Designing a nanobody against a Streptomyces DUF2267 protein

An isoleucine stands out on a loop of the target, a DUF2267 domain-containing protein from Streptomyces. Beside that loop lies a helical surface rich in small side chains such as alanine, valine and threonine, and the starting nanobody spans both. All structures and outcomes here are computed predictions, and none comes from an experiment.

Target sequence: MTFEQLLEKVRYEGAYPARAQAEEVVHAVLAAFGRQLTGDEHVELTARLPQEAAVSFTTEIPAIEPLTGWGFVKDLASHTGGTAATTRWDTGTVLRVVAQLAGEELISRSIVQLPWLRTAVRPR

Starting nanobody: DVQLVESGGGLVQPGGSLRLSCAASESISGIKLLAWYRQGPGEQRELVAVIVSETKTLYADSVKGRFTISRDNAKNMVYLLMSNLRPEDTAVYYCNRYSNSPWGQGTQVTVSS

Backbone model:
Amino acid sequence: MTFEQLLEKVRYEGAYPARAQAEEVVHAVLAAFGRQLTGDEHVELTARLPQEAAVSFTTEIPAIEPLTGWGFVKDLASHTGGTAATTRWDTGTVLRVVAQLAGEELISRSIVQLPWLRTAVRPR
Amino acid sequence: DVQLVESGGGLVQPGGSLRLSCAASESISGIKLLAWYRQGPGEQRELVAVIVSETKTLYADSVKGRFTISRDNAKNMVYLLMSNLRPEDTAVYYCNRYSNSPWGQGTQVTVSS
């Protein structure tokens, strides 16, 4: 899957009005998700993502203290200026598309300690 | 924790080349993600290059085609070969195993005529 194909899937599934908006959402969610992960799951996801997504996913090193599910929502919302509801929608949309690309089992392992994210990636 | 020590920085003219080195305190053969970051004056630290499982390299757009990341597991070293350097490449360069460990001292690269 190319980055352009990933963006189109995200745009469609998230009901975003334009590619630019979907792209901003992808980069923001992946950067925030990458900050929560270390270890083999981060390595595997980085290897399976398209280059542009992998760069966003690795842009920042992990947080000193991992965020809780609610803390993750607040952190991402503060970076994007969104609400808790839009943040939950954006996160779920991006992570479901990434699960289709990289494998649902890998995403499940990556978020095992992040209950809120597990709920967000479930089918709608 | 694995300690990473950066070296090889210096003053270079535009268009010049440098090779940065990152020495690890332990074997890196089990470390699957190694990266270079940089921080320019008054700027946020940014990703430069990543090597993943020895099979994939990633580069920030600003350095693609000019920089090459590599690793030598036998020597416990990670390298950043920088060519065609520009003034905007001026920064302190850091290596990291993508962990929340404290950053090293870094190595200063200054590109100036």

Residues are numbered sequentially along each chain, not by an antibody scheme. The loop isoleucine is the target's Ile61, which meets Tyr37 and Trp103 of the nanobody framework. The binder's CDR3 also lies against this loop, while CDR1 and CDR2 face the helices. Each trial mutates the best design so far, and its mutations are kept only if predicted binding improves.

Trial 1 makes Val52Pro in CDR2, where the valine only grazes the target's Val43, Thr46 and Ala47. The variant is expected to be a weaker binder. Proline grazes just Val43, and although binder Thr55 picks up Ala47, binder Lys56 lets go of it and Leu33 loses Thr46. Proline's constrained backbone probably reshapes the loop and disturbs its neighbors.

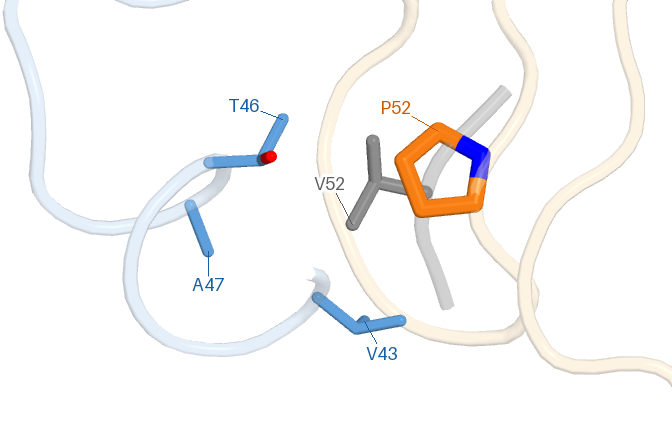
Val52Pro, with the old side chain in gray, the new one in orange, and target Val43, Thr46 and Ala47 in blue. Throughout, dashed lines are the polar contacts of just the one model drawn; some don't hold up in repeat predictions, and the text doesn't count them.

Trial 2 makes Tyr59Val, replacing a CDR2 residue in marginal contact with target Gln51 and Val55. A much weaker binder is expected. Valine keeps those faint contacts, but binder Leu47, Lys56 and Asn100 lose their packing on target Val55, Ala47 and Ile64, respectively. Such scattered losses suggest that the ring supports the shape of the binding face.

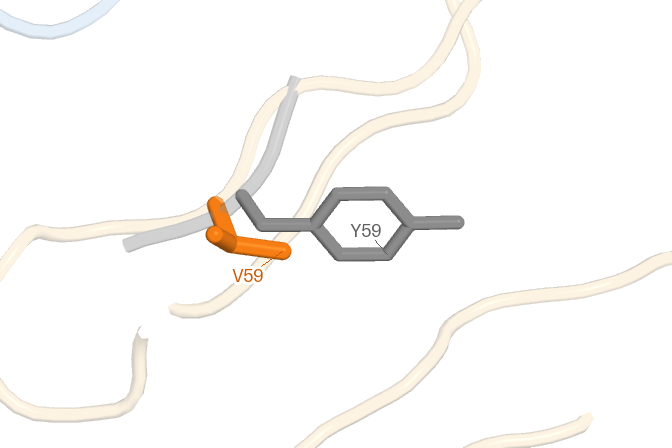
Tyr59Val, with no target residue near enough to be drawn.

Trial 3 combines Thr55Ser and Lys56Tyr in CDR2 with Tyr98Gly in CDR3. Thr55 has no lasting contact, whereas Lys56 hydrogen-bonds to the target backbone at Ala47 and Leu49. Tyr98 bonds to the target's His42 and its backbone at Gly34, Phe57 and Glu60, and lies against the Ile61 loop. This design is expected to be a much weaker binder. It has no reliable placement on the target. Losing both hydrogen-bonding side chains is a plausible cause, but the mutations cannot be judged separately.

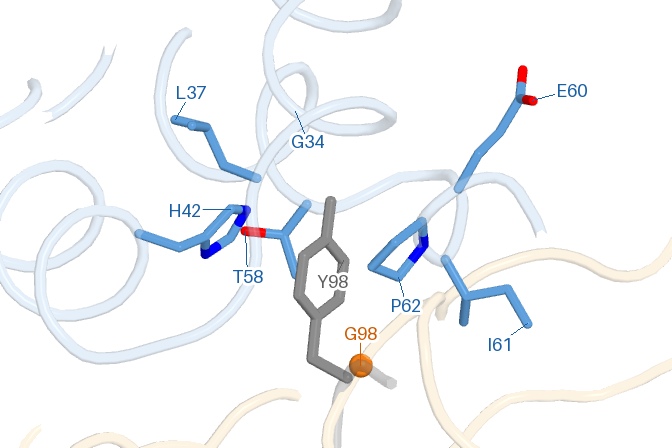
Tyr98Gly laid onto the earlier pose, among target residues including Gly34, His42, Glu60 and Ile61.

Trial 4 makes Ser53Ile in CDR2, where serine just brushes target Val43. The result is expected to be a stronger binder and becomes the best design so far. Isoleucine rests on the target's Val43 and Ala47, and binder Val52 now also settles on Ala47. The larger nonpolar side chain probably covers a hydrophobic patch that serine leaves open.

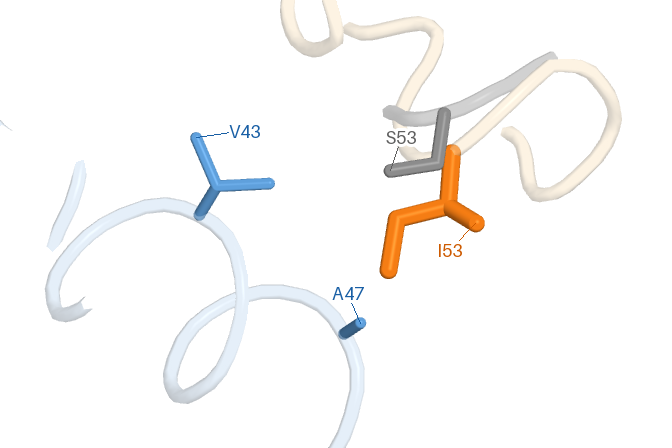
Ser53Ile beside target Val43 and Ala47.

Trial 5 makes Tyr59Arg. In the current design, the tyrosine's backbone hydrogen-bonds to target Gln51. The variant is expected to be a much weaker binder. That bond survives and binder Lys56 gains bonds to the target backbone, although Ile53 slips off target Ala47. These contacts hardly explain so large a drop. As with valine, the missing aromatic ring may be the cause.

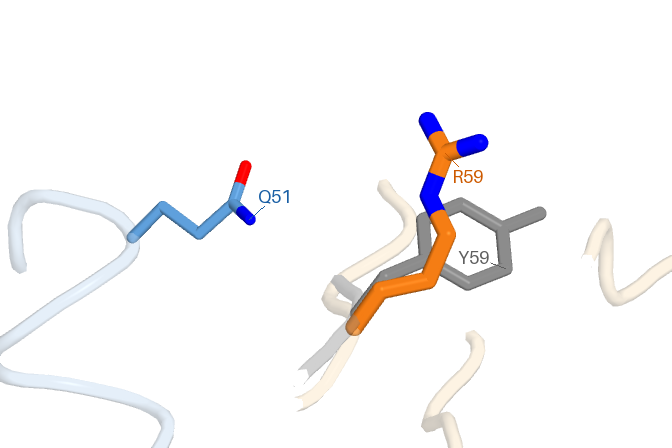
Tyr59Arg beside target Gln51.

Trial 6 makes Asn100Arg in CDR3, where asparagine rests against target Ile64. A weaker binder is expected. Arginine finds no stable partner, while binder Leu47 gains target Thr59 and Lys56 bonds to the backbone of target Leu49. In this setting, the mutation seems to trade a useful contact for a loose side chain.

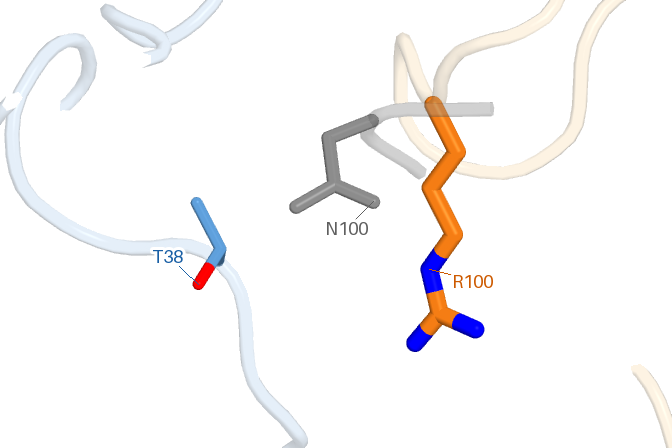
Asn100Arg near target Thr38, with the old binder laid onto the new pose.

Trial 7 combines Thr57Glu in CDR2 with Tyr98Gly and Ser99Asp in CDR3. Thr57 skims target Gln51, and Ser99 skims Ile61 and Pro62. Tyr98 packs extensively and bonds to the target's His42 and backbone. This design is expected to be a stronger binder, and all three mutations join Ile53. The new residues touch the target only lightly, and binder Lys56 gains a bond to the backbone of target Leu49. The contacts do not explain the gain well, but they show that even a richly connected residue can be dispensable.

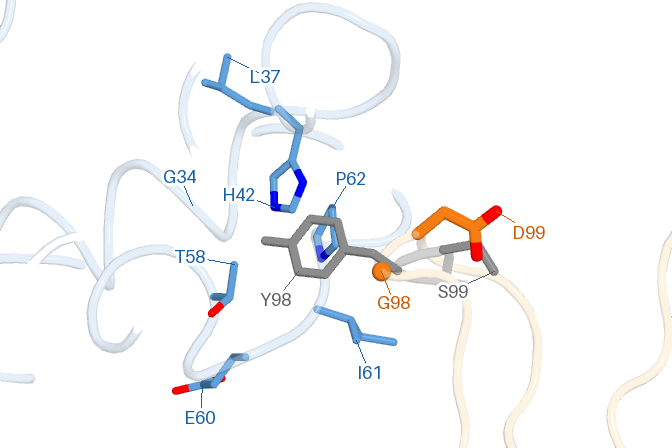
Tyr98Gly and Ser99Asp among target residues including His42, Thr58, Ile61 and Pro62.

Trial 8 changes every CDR with Lys32Ile, Leu58Tyr and Gly98Ile. Lys32 lies on target Val43, Leu58 covers target Gln51 and Ala54, and Gly98 scarcely reaches target His42, Ile61 and Pro62. A much weaker binder is expected. The nanobody moves to another surface, with Ile32 at target Leu95, Tyr58 at target Val121 and Ile98 at target Trp116. The move suggests that the original fit is spoiled.

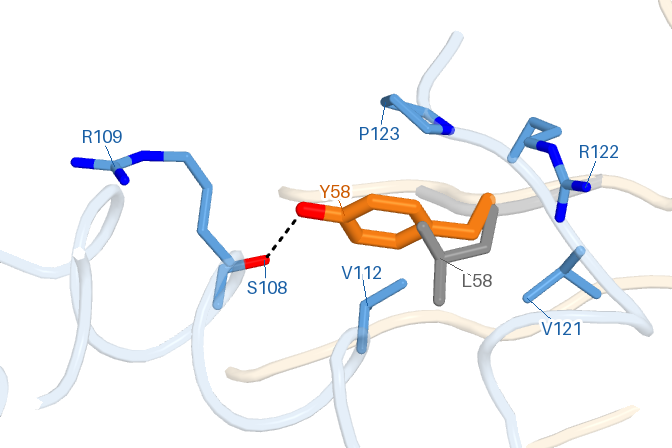
Leu58Tyr near target Val112, Val121, Arg122 and Pro123, with the old binder laid onto the new pose.

Trial 9 brings Val52Asn, Ile53Tyr and Asp99Phe. Val52 and Ile53 together cover the target's Val43, Thr46 and Ala47, while Asp99 brushes its Ile61 and Pro62. The variant is expected to be a much weaker binder, and no convincing complex emerges. A polar amide and a bulky ring may suit the small hydrophobic patch poorly, though the phenylalanine could also be responsible.

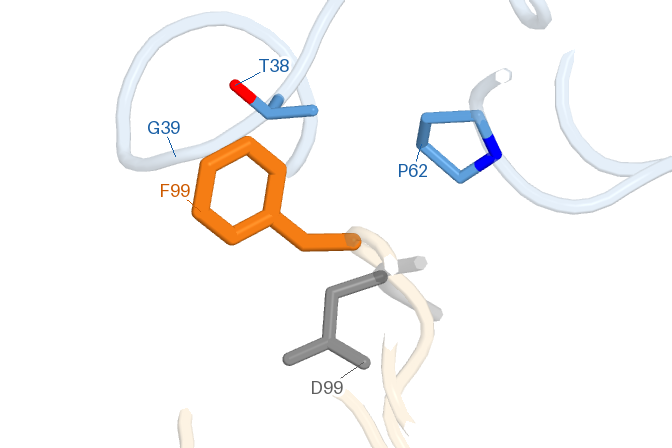
Asp99Phe laid onto the earlier pose, near target Thr38, Gly39 and Pro62.

Trial 10 makes Leu33His in CDR1, Val50Thr in CDR2 and Gly98Trp. Leu33 sits on target Thr46, Val50 grazes target Thr58, and Gly98 has only its faint contacts. This too is expected to be a much weaker binder. Histidine meets the target's Val43 and Thr46, tryptophan meets His42 and Pro62, and threonine holds nothing steadily. Binder Arg45 gains target Ile61, but binder Tyr37, Val52 and Asn100 all lose packing. The new rings may make their contacts by displacing the rest of the interface.

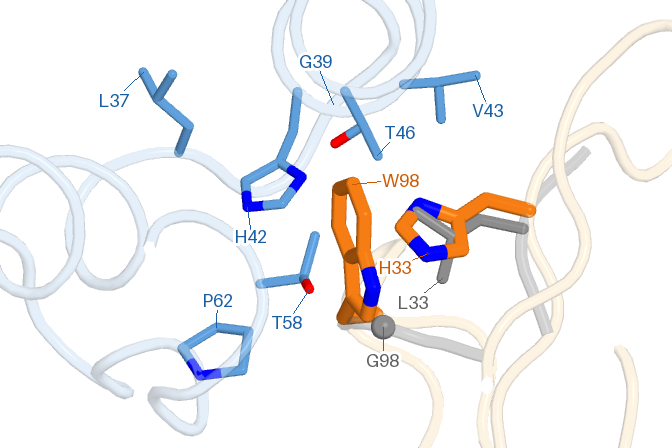
Gly98Trp and Leu33His among target residues including His42, Val43, Thr46 and Pro62.

Trial 11 combines Lys56Met, Asn100Phe and Ser101Thr. Lys56 bonds to the target backbone at Ala47 and Leu49, while in CDR3 Asn100 touches target Ile64 and Ser101 skims Ile61. A much weaker binder is expected, with no dependable binding orientation. Methionine has roughly lysine's reach but cannot donate hydrogen bonds to the carbonyls at a helix end. That is a likely cost, although no trial isolates it.

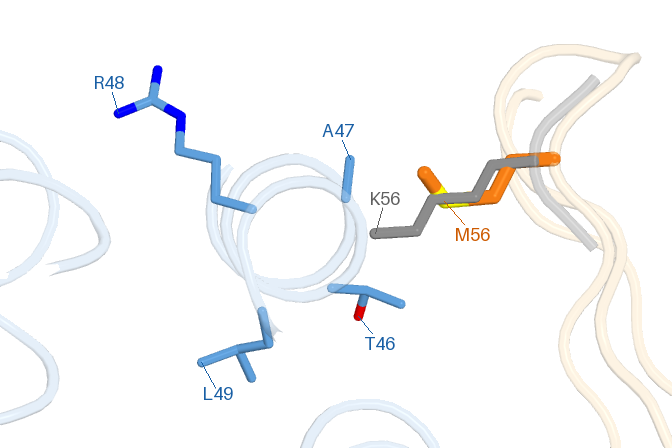
Lys56Met beside target Thr46, Ala47, Arg48 and Leu49.

Trial 12 makes Glu54Asp, Tyr59Trp and Asn100Arg. Glu54 in CDR2 has no regular partner, Tyr59 grazes target Gln51 and Val55, and Asn100 rests on target Ile64. The design is expected to be a stronger binder, and all three mutations are carried forward. Asp54 and Trp59 add no contacts, but Arg100 now bonds to the target backbone at Gln36 and Ala63 and lies along Thr38, Pro62, Ala63, Ile64 and Pro66. Binder Lys32 gains a salt bridge to target Asp40, Val50 reaches target Thr58, and Lys56 adds a bond to the backbone of target Thr46. Meanwhile, binder Val52 and Ile53 give up packing. Since arginine alone is unfavorable in trial 6, its fit probably depends on the accompanying mutations or on those from trial 7.

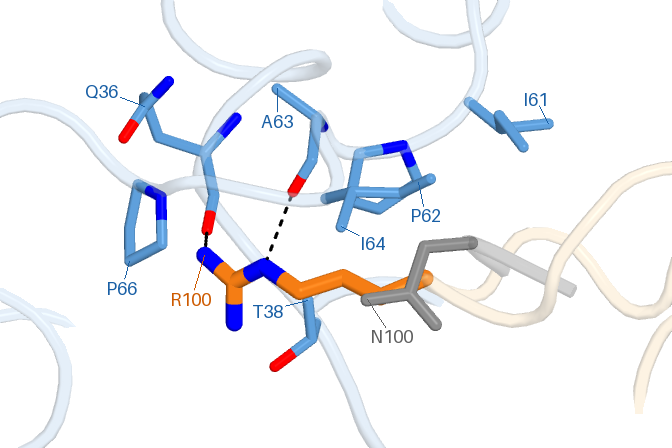
Asn100Arg among target residues including Gln36, Thr38, Ala63, Ile64 and Pro66.

Trial 13 brings Lys32Asn, Val50Tyr and Gly98Thr. Lys32 pairs with target Asp40 and touches Val43, Val50 lies on target Thr58, and Gly98 remains barely in contact. The variant is expected to be a much weaker binder and cannot be placed with confidence. Asparagine cannot keep the salt bridge, and either larger side chain may crowd the interface.

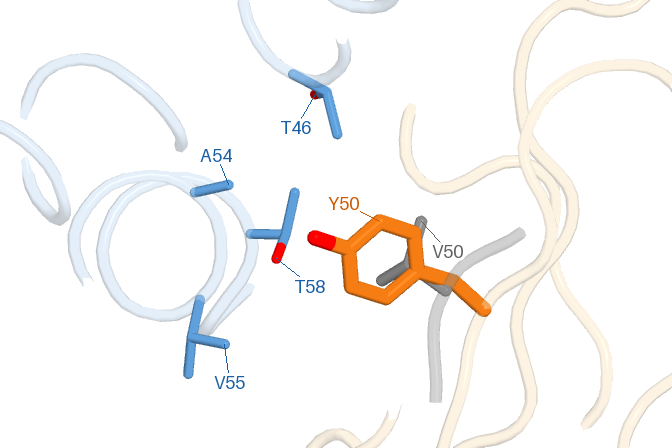
Val50Tyr laid onto the earlier pose, near target Thr46, Ala54, Val55 and Thr58.

Trial 14 makes Val50Phe, Asn96Pro and Arg100Gln. Val50 contacts target Thr58, Asn96 in CDR3 contacts target Ile61, and Arg100 bridges the target backbone at Gln36 and Ala63. Again a much weaker binder is expected, with no trustworthy arrangement. Phenylalanine may be too large, proline may distort the base of CDR3, and glutamine lacks arginine's reach and charge.

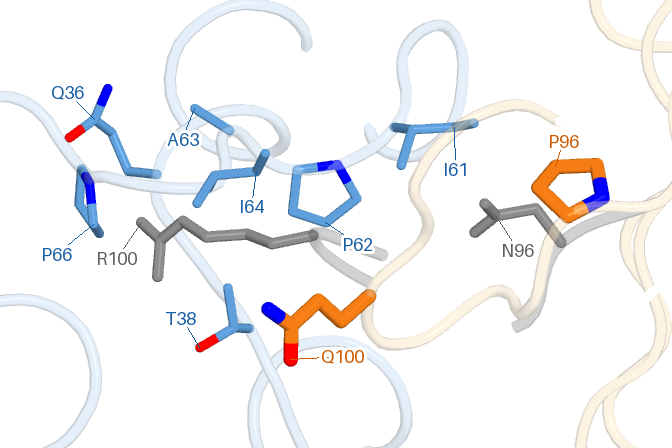
Arg100Gln and Asn96Pro among target residues including Gln36, Ile61, Ala63 and Ile64.

Trial 15 combines Thr55Asn, Asn96Ser and Arg100Leu. Thr55 brushes target Ala47, Asn96 rests on target Ile61, and Arg100 holds the target's loops. This design is expected to be a weaker binder. Asn55 has no steady partner, Ser96 scarcely reaches Ile61, and Leu100 keeps only target Ile64. Binder Val52 regains Ala47, but the Lys32 salt bridge and the Val50 packing disappear. Leucine's inability to replace arginine's hydrogen bonds probably contributes.

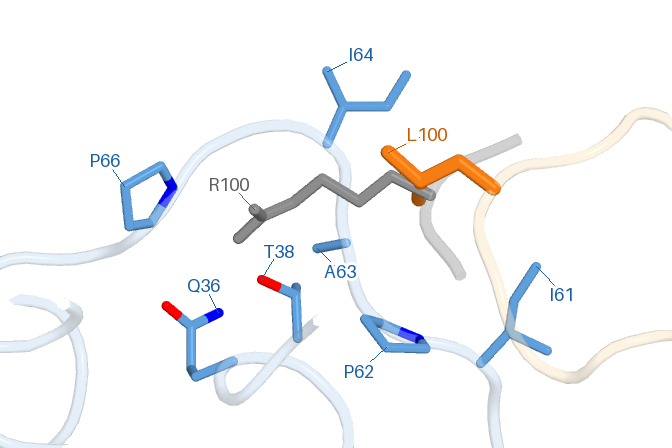
Arg100Leu among target residues including Gln36, Thr38, Ala63 and Ile64.

Trial 16 makes Leu33Tyr, Leu58Ile and Gly98Leu. Leu33 covers target Val43 and Thr46, Leu58 covers target Gln51 and Ala54, and Gly98 skims target His42 and the Ile61 loop. A much weaker binder is expected, and its position on the target is uncertain. Added bulk at 33 or 98, or altered branching at 58, could each upset a close fit.

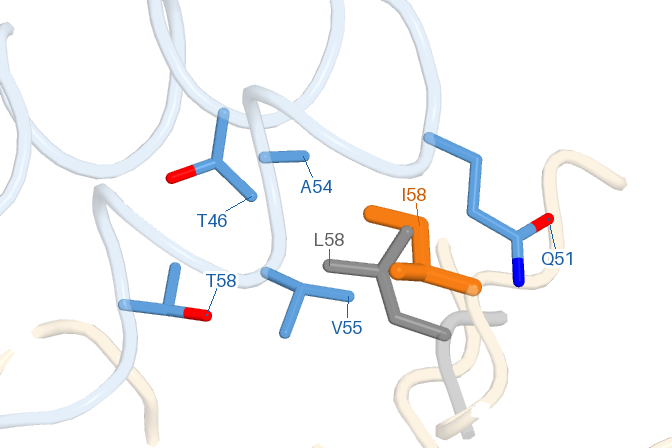
Leu58Ile near target Thr46, Gln51, Ala54, Val55 and Thr58.

The best design overall comes from trial 12 and is expected to be a much stronger binder than the starting nanobody. It carries Ser53Ile, Glu54Asp, Thr57Glu, Tyr59Trp, Tyr98Gly, Ser99Asp and Asn100Arg, and its interface is predicted with confidence.

Final nanobody: DVQLVESGGGLVQPGGSLRLSCAASESISGIKLLAWYRQGPGEQRELVAVIVIDTKELWADSVKGRFTISRDNAKNMVYLLMSNLRPEDTAVYYCNRGDRSPWGQGTQVTVSS

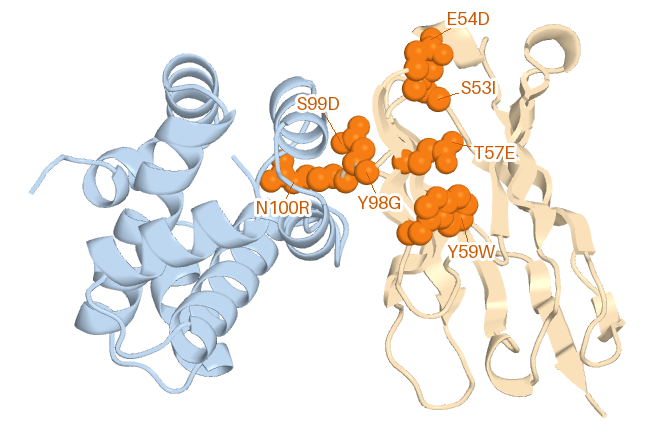
The whole final complex, with the target in pale blue, the binder in pale orange, and side chains that differ from the start as orange spheres.

Against this target, the predictions favor long, positively charged side chains around a core of modest nonpolar ones. Binder Lys56 bonds to the target backbone at Thr46, Ala47 and Leu49, and Lys32 pairs with target Asp40. Arg100 ties together the target's loops at Gln36 and Ala63, though only with suitable residues elsewhere in the binder. The binder's Leu33, Leu47, Val50, Val52 and Leu58 cover the helices, while its Tyr37, Asn96 and Trp103 surround target Ile61.

The predictions also favor an aromatic residue at binder position 59, despite its slight contact, and isoleucine over serine at 53, although that packing does not persist in the final design. Glycine suits position 98 in its final surroundings. Proline at 52 and valine or arginine at 59 are each disfavored on their own. Losing the lysines at 32 or 56, putting rings at 33 or 50, and replacing Gly98 or the seated Arg100 also look best avoided, with less certainty because those changes always come with other mutations.